# Fitting a nanobody to the Nop domain of Nop56

How can a binder cover exposed hydrophobic side chains while accommodating the charges around them? That is the problem at this largely helical site on the Nop domain of nucleolar protein 56 from *Schizosaccharomyces pombe*. Its leucine, isoleucine and phenylalanine side chains lie among lysines, arginines and a glutamate, which are costly to strip of water.

Target sequence: VAPNLAELIGEMVGARLISHAGSLTNLSKCPASTVQILGAEKALFRALKTRGNTPKYGIIYHSSFIGKAGAKNKGRISRFLANKCSIASRIDNFSDAPTTAFGQVLRRQVEERLNFFDT

Starting nanobody: QVQLQESGGGLVQPGGSLRLSCAASGFTIDDYLMSWVRQAPGEGREWVSSISAITDRRWYADSVKGRFTIARDNVKNTLYLLMDSLKSDDTAVYYCAKTSIDYYGGLEVYWGQGTQVTVSS

In silico complex, binder last:
Amino acid sequence: VAPNLAELIGEMVGARLISHAGSLTNLSKCPASTVQILGAEKALFRALKTRGNTPKYGIIYHSSFIGKAGAKNKGRISRFLANKCSIASRIDNFSDAPTTAFGQVLRRQVEERLNFFDT
Amino acid sequence: QVQLQESGGGLVQPGGSLRLSCAASGFTIDDYLMSWVRQAPGEGREWVSSISAITDRRWYADSVKGRFTIARDNVKNTLYLLMDSLKSDDTAVYYCAKTSIDYYGGLEVYWGQGTQVTVSS
Repeated sequence: VAPNLAELIGEMVGARLISHAGSLTNLSKCPASTVQILGAEKALFRALKTRGNTPKYGIIYHSSFIGKAGAKNKGRISRFLANKCSIASRIDNFSDAPTTAFGQVLRRQVEERLNFFDT
Repeated sequence: QVQLQESGGGLVQPGGSLRLSCAASGFTIDDYLMSWVRQAPGEGREWVSSISAITDRRWYADSVKGRFTIARDNVKNTLYLLMDSLKSDDTAVYYCAKTSIDYYGGLEVYWGQGTQVTVSS
């Protein structure tokens, strides 16, 4: 289980990220830009074929943080959130003791960044 | 600097085989979604195959399933496309592509120069 990842982005979204990466270990190795596209791979194939717009429907786009962001800021928040998910997954992957403390800090950082963009 | 250099194209007869290579520098290919895309003369680009970051999940266009194999050699930092049972419809310039998302959430694609594959009798 990934307690910090779940605390940050929710248990359901976290589980989907892990499933798409294949394992928590694999997710912990992904750069933020790759975490951002998990779940959107088929849409990216379409964009390569047709020069279509970048999909905004990766797994992390289902988080409440993205819904709270103004339209112009959804991409910036998505990248920030993807980075925090990467950090959370590394902590959970290499931690022997279950804790949500780091996830709580990371969630606060995302909330602060979201508020900064909106104010 | 991200660079992609394709090689291994050439003239083959129908039913023949080729192996395309894409040597990457400036990044680790295992960390990114990597793709092959082809463009026949006078046509738009057609996605051929992709391999996932880290996990080696692989995807193929219906037109090439069962005939083409995408592979990655992380030691050589090289992407491959193994093409068997080639048909005249496979004639195209084949491009290697690195796909990522930029800071603003937009699609960022780096392309190689391409390698020509010609299938004719």

All structures and outcomes here are computed predictions, with no laboratory measurement behind them. Numbering is sequential along each chain, not by an antibody scheme. Each variant is compared with the baseline, the best design so far.

## 1. Tyr32Leu and Ile101Trp

Binder Tyr32, in the CDR1 loop, grazes target Pro31, Ser33 and Thr34. Ile101, in CDR3, rests against target Gln36 and Ile37, and its backbone hydrogen-bonds to target Arg79. The sequence containing both changes is predicted to bind about as tightly, so neither is kept.

The pose shifts: Leu32 meets target Ile37, and Trp101 hydrogen-bonds to the backbone of target Ser33. Binder Asp30 gains a salt bridge to target Arg79, but losses elsewhere may offset these gains.

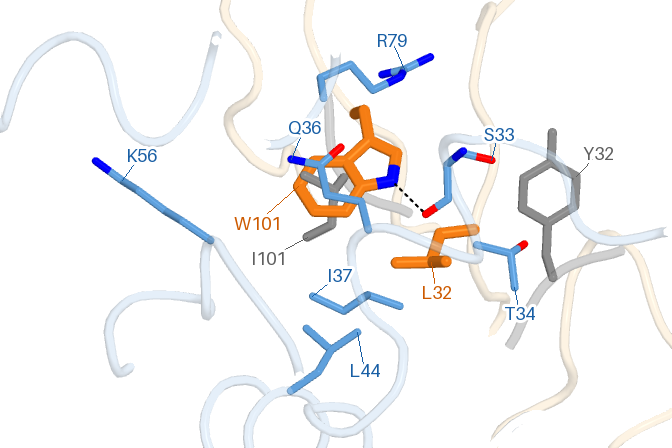
Tyr32Leu and Ile101Trp, with old side chains gray, new ones orange, and target residues including Ser33, Ile37 and Arg79 blue. Each close-up shows one of several predicted models, with close polar atoms joined by dashes; the discussion ignores those that don't recur across predictions.

## 2. Tyr104Asp

Tyr104, in CDR3, lies against target Arg76. Aspartate may make the binder slightly less potent, by prediction, and the baseline stands. No reliable pose emerges, but an opposite charge apparently cannot quite replace a ring beside this arginine.

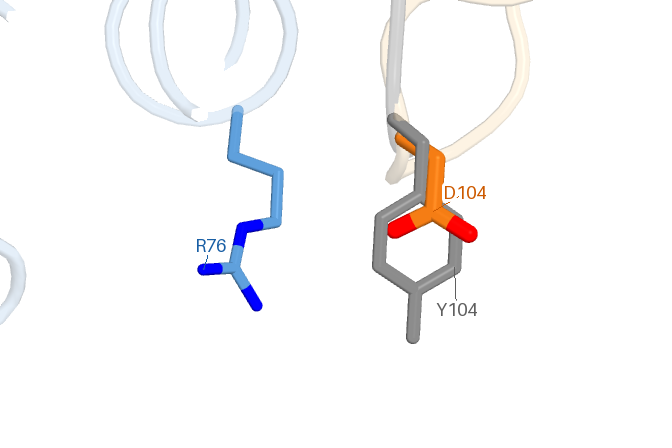
Tyr104Asp with target Arg76.

## 3. Arg57Gln

Arg57, in CDR2, only brushes target His20. For the glutamine variant, the modelled interface binds much as before, and arginine stays. Gln57 is equally peripheral, which probably explains the indifference.

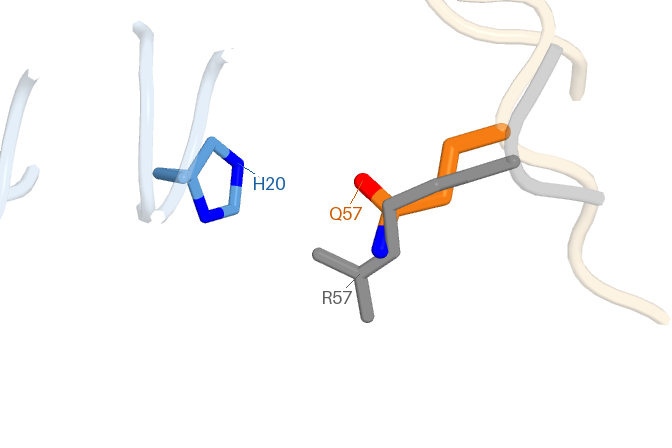
Arg57Gln with target His20.

## 4. Gly106Ile

Gly106, in CDR3, makes marginal contact with target Thr54. The sequence containing isoleucine is expected to bind with similar tightness and is not adopted. Its pose is uncertain, so how the added bulk fits is unknown.

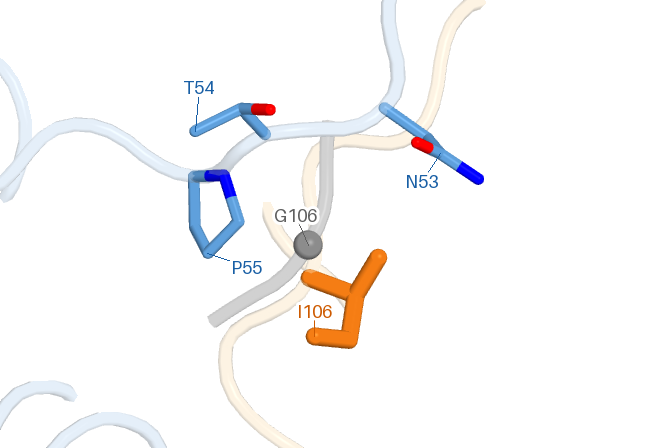
Gly106Ile with target Asn53, Thr54 and Pro55.

## 5. Ala53Leu

Ala53, in CDR2, sets its methyl group against target Thr34. Leucine is predicted to make the binder less potent, so alanine remains. There is no dependable pose, though the space may be too small for leucine.

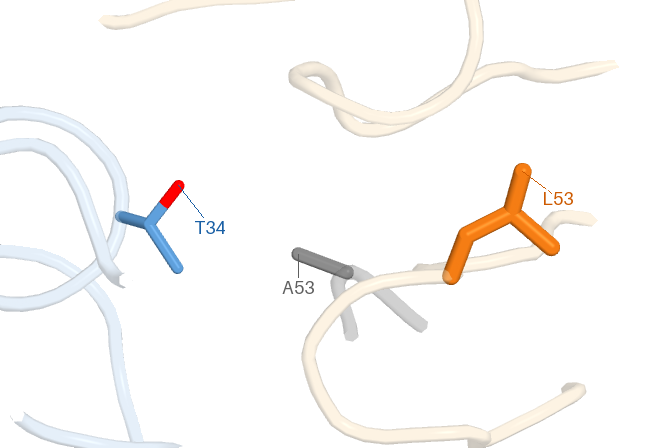
Ala53Leu with target Thr34.

## 6. Asp102Asn and Tyr103Pro

In CDR3, the backbone of Asp102 hydrogen-bonds to target Arg79, while Tyr103 leans on target Arg76. For this double variant, the computed interface binds about the same, and the baseline holds.

Both new residues make backbone hydrogen bonds to target Arg79, while binder Ile101 loses its own. Reliance on main-chain atoms may explain why the side chains can be exchanged here.

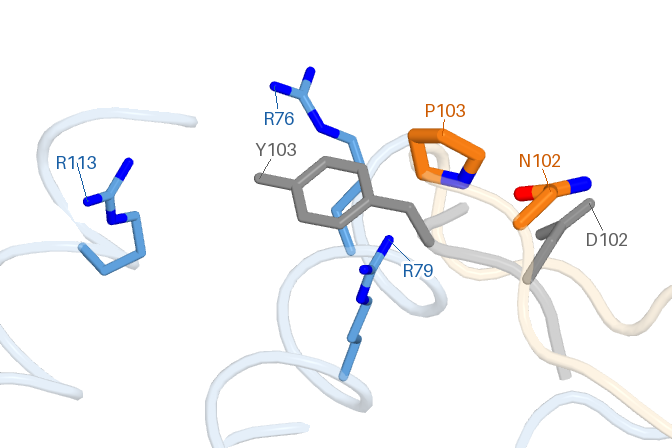
Asp102Asn and Tyr103Pro with target Arg76, Arg79 and Arg113.

## 7. Trp59Glu and Ile101Gln

Trp59, in CDR2, covers target Glu41 and Phe45, and binder Ile101 contacts target Gln36, Ile37 and Arg79. The sequence containing both changes is predicted to bind more loosely and is dropped.

The pose is unresolved. Making two hydrophobic side chains polar plausibly costs packing, but neither change can be blamed individually.

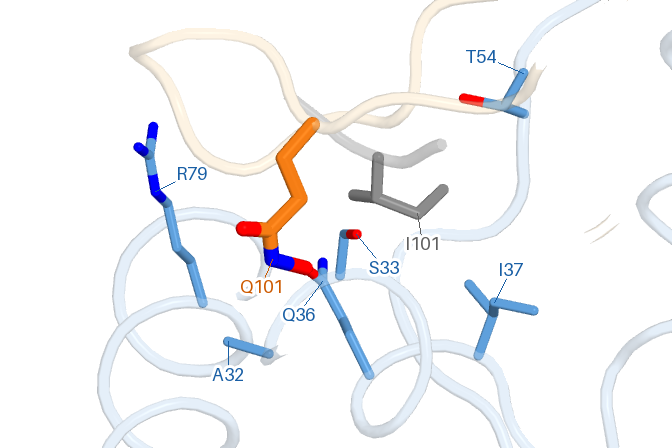
Ile101Gln with target residues including Gln36, Ile37 and Arg79.

## 8. Leu107Ala

Leu107, in CDR3, touches target Ala47, and its backbone hydrogen-bonds to target Thr54. Alanine lowers the binder's predicted potency, so leucine is retained. No trustworthy pose is available, but lost nonpolar surface is a likely cause.

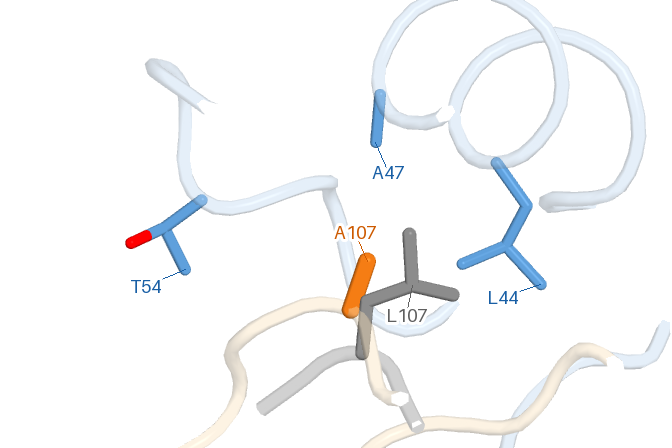
Leu107Ala with target Leu44, Ala47 and Thr54.

## 9. Gly105Thr

Gly105, in CDR3, scarcely reaches target Thr54 and Gly75. For the threonine variant, the modelled interface binds worse, and glycine stays. The placement is doubtful; perhaps the loop needs backbone angles that a branched residue resists.

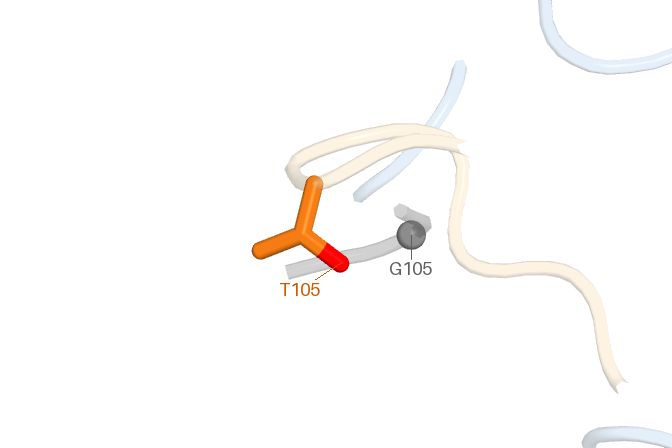
Gly105Thr, with the old binder laid onto the new pose and no target residue near enough to draw.

## 10. Ser50Trp

Ser50, in CDR2, abuts target Phe45. The sequence containing tryptophan is expected to bind more loosely and is set aside. Aromatic rings often pair well, but this one may lack room, a guess that the uncertain pose cannot confirm.

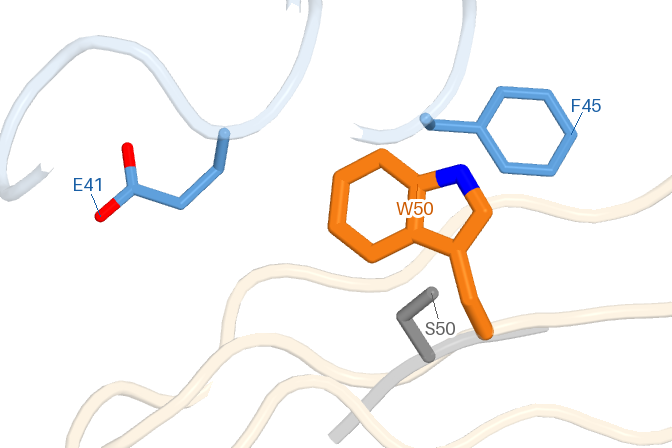
Ser50Trp with target Glu41 and Phe45.

## 11. Asp31Tyr

Asp31, in CDR1, sits against target Pro31, and its backbone hydrogen-bonds to target Thr34. Tyrosine is predicted to make the binder more potent, and this variant becomes the baseline.

Tyr31 keeps the hydrogen bond and now lies against target Lys29. A ring can cover the hydrocarbon stem of lysine, which may account for the gain. Binder Leu33 and Thr99 also pick up contacts with target Glu41 and Leu48, respectively.

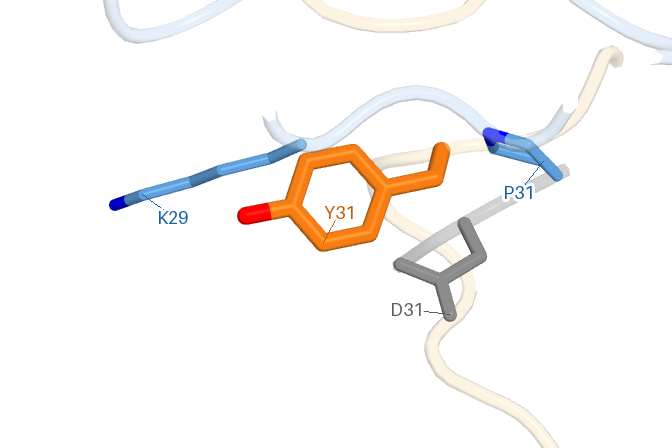
Asp31Tyr with target Lys29 and Pro31.

## 12. Asp102Trp

Binder Asp102 holds target Arg79 through a backbone hydrogen bond. For the tryptophan variant, the computed interface binds worse, leaving the baseline in place. Trp102 loses the bond and hardly meets the arginine. Added bulk, lost charge or both could be responsible.

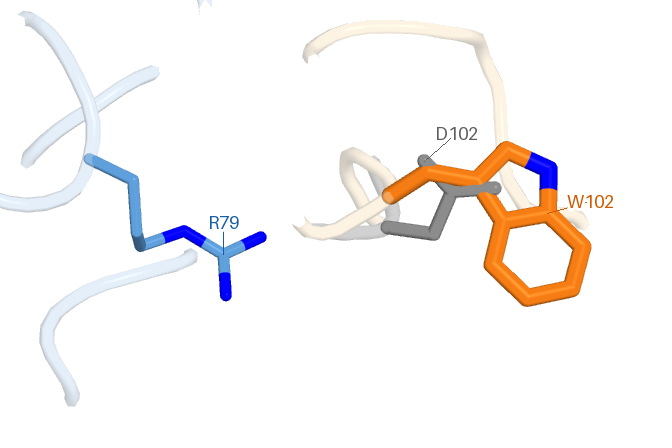
Asp102Trp with target Arg79.

## 13. Leu33Tyr

Leu33, in CDR1, contacts target Glu41, Leu44 and Phe45. The sequence containing tyrosine is predicted to bind about as tightly, so leucine stays.

Tyr33 also reaches target Thr34 and Ile37, and binder Arg57 gains a salt bridge to target Glu41. However, binder Trp47, Thr99 and Ile101 each lose packing, so contact seems merely redistributed.

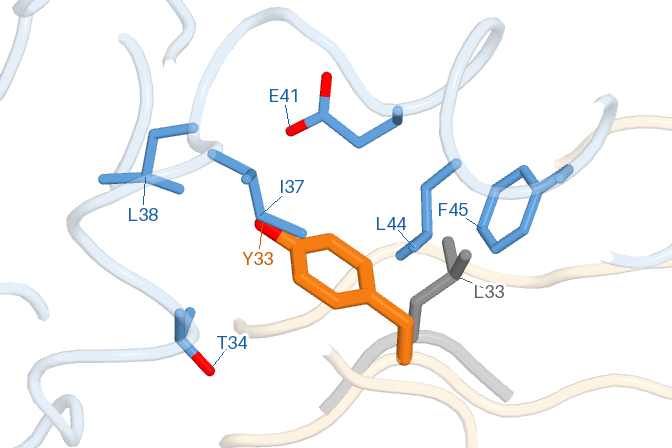
Leu33Tyr with target residues including Ile37, Glu41, Leu44 and Phe45.

## 14. Trp59Ile and Asp102Glu

Binder Trp59 now spans target Glu41, Lys42 and Phe45, while binder Asp102 has its backbone bond to target Arg79. Together the changes raise predicted potency, and both enter the baseline.

In a shifted pose, Ile59 meets target Phe45 and Lys49, while Glu102 only skims target Arg79. Binder Arg57 settles on target Phe45, and the backbone of binder Gly106 bonds to target Thr54. The smaller residue at 59 may permit this reseating, but the two contributions cannot be separated.

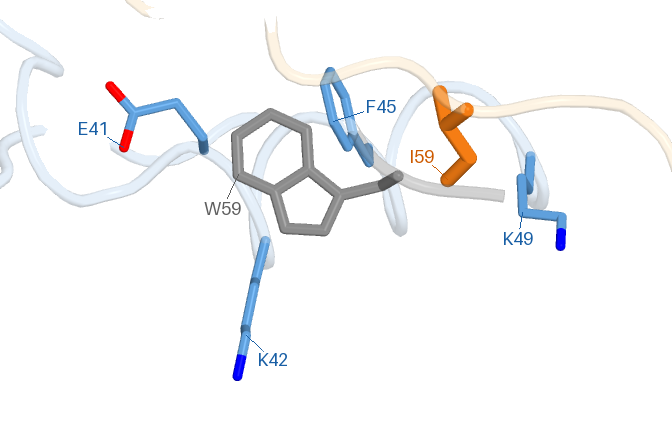
Trp59Ile with target Glu41, Lys42, Phe45 and Lys49.

## 15. Glu102Asn

Binder Glu102 has only glancing contact with target Arg79. For the asparagine variant, the modelled interface binds worse, so glutamate is kept.

Asn102 grazes target Gln36 and Arg79, and the backbone bond to target Thr54 passes from binder Gly106 to Gly105. Negative charge may help near the target's arginines, although asparagine is tolerated in variant 6, so any such benefit depends on context.

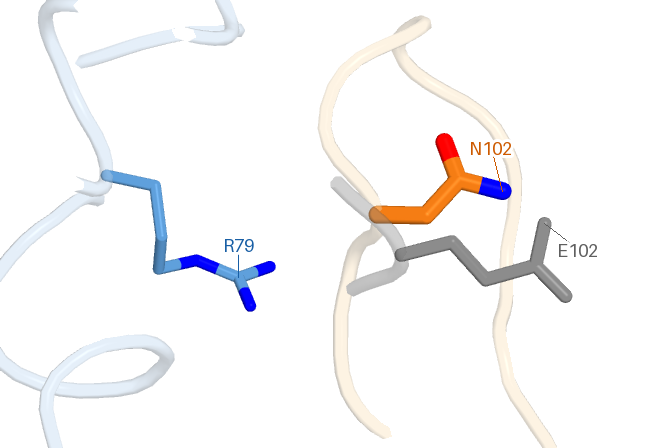
Glu102Asn with target Arg79.

## 16. Tyr31Thr

Binder Tyr31 lies against target Lys29 and Cys30, with its backbone bonded to target Thr34. The sequence containing threonine is expected to bind slightly more loosely, and tyrosine remains. Thr31 keeps the same partners, suggesting that the ring's broader surface adds something, as it may over aspartate.

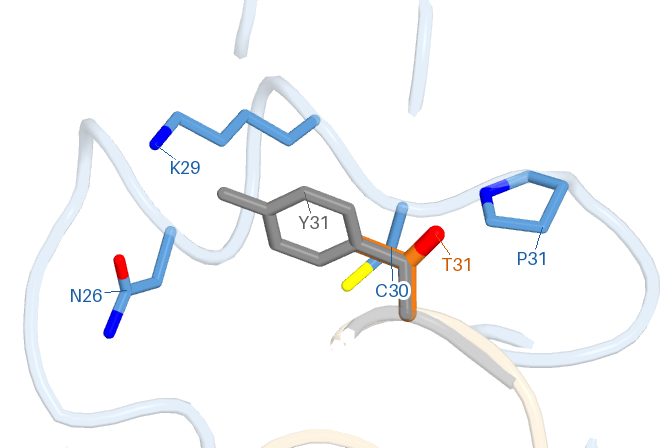
Tyr31Thr with target Asn26, Lys29, Cys30 and Pro31.

## 17. Thr55Lys

Thr55, in CDR2, rests on target His20. Lysine leaves predicted potency about equal and is not carried forward. Lys55 touches the same histidine, so this contact seems to tolerate extra length and charge.

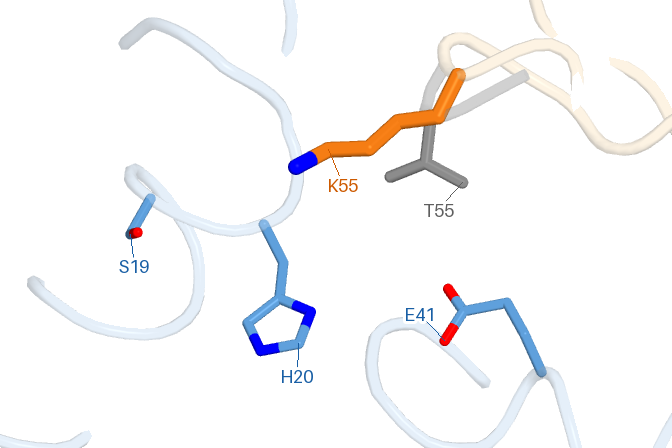
Thr55Lys with target Ser19, His20 and Glu41.

## 18. Ile101Val

Binder Ile101 nestles against target Ser33, Gln36 and Ile37, with its backbone bonded to target Arg79. For the valine variant, the computed interface binds slightly better, making it the baseline.

Val101 keeps the bond and trades target Gln36 for Thr54, while binder Tyr103 gains contact with target Gly75. Trimming one carbon may let the loop sit more snugly.

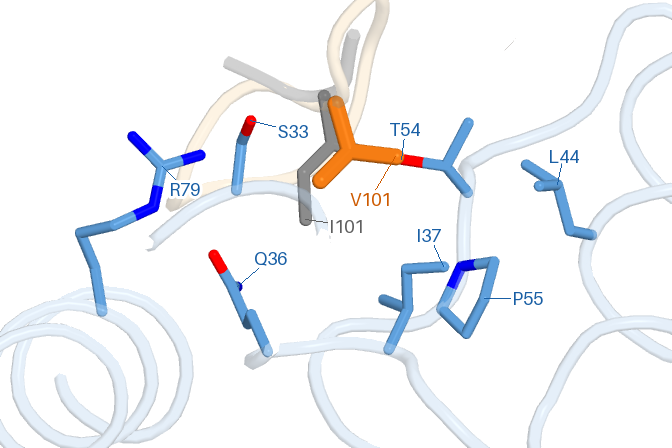
Ile101Val with target residues including Ser33, Ile37, Thr54 and Arg79.

## What this target wants

The best design carries Asp31Tyr, Trp59Ile, Ile101Val and Asp102Glu. It is predicted to bind far better than the starting nanobody, although confidence in its modelled interface is only moderate.

Final sequence: QVQLQESGGGLVQPGGSLRLSCAASGFTIDYYLMSWVRQAPGEGREWVSSISAITDRRIYADSVKGRFTIARDNVKNTLYLLMDSLKSDDTAVYYCAKTSVEYYGGLEVYWGQGTQVTVSS

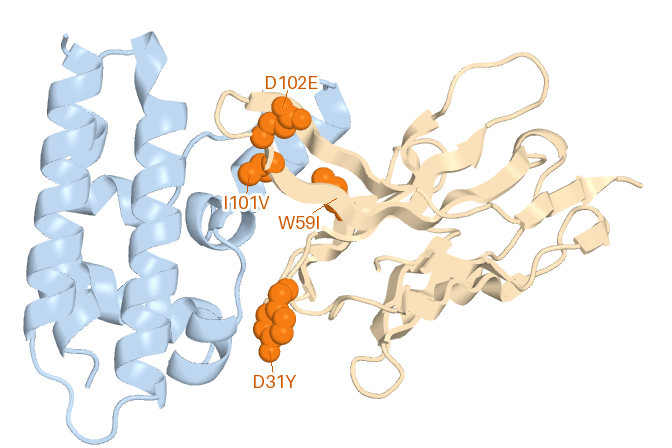
The final complex, with the target pale blue, the binder pale orange and the changed side chains as orange spheres.

In CDR1, the predictions favor tyrosine at binder position 31, against target Lys29 and Cys30, with its backbone bonded to target Thr34. In CDR2, they favor small residues at 50 and 53. They also favor isoleucine at 59, against target Phe45 and Lys49, at least when paired with binder Glu102.

In CDR3, they favor a compact hydrophobic residue at 101, an acidic one at 102, glycine at 105, leucine at 107 and, mildly, tyrosine at 104. Backbone hydrogen bonds from binder positions 101 and 106 tie this loop to target Arg79 and Thr54.

The predictions argue against bulky residues at binder positions 50, 53 and 102, against shortening 107, and against making 59 and 101 polar together.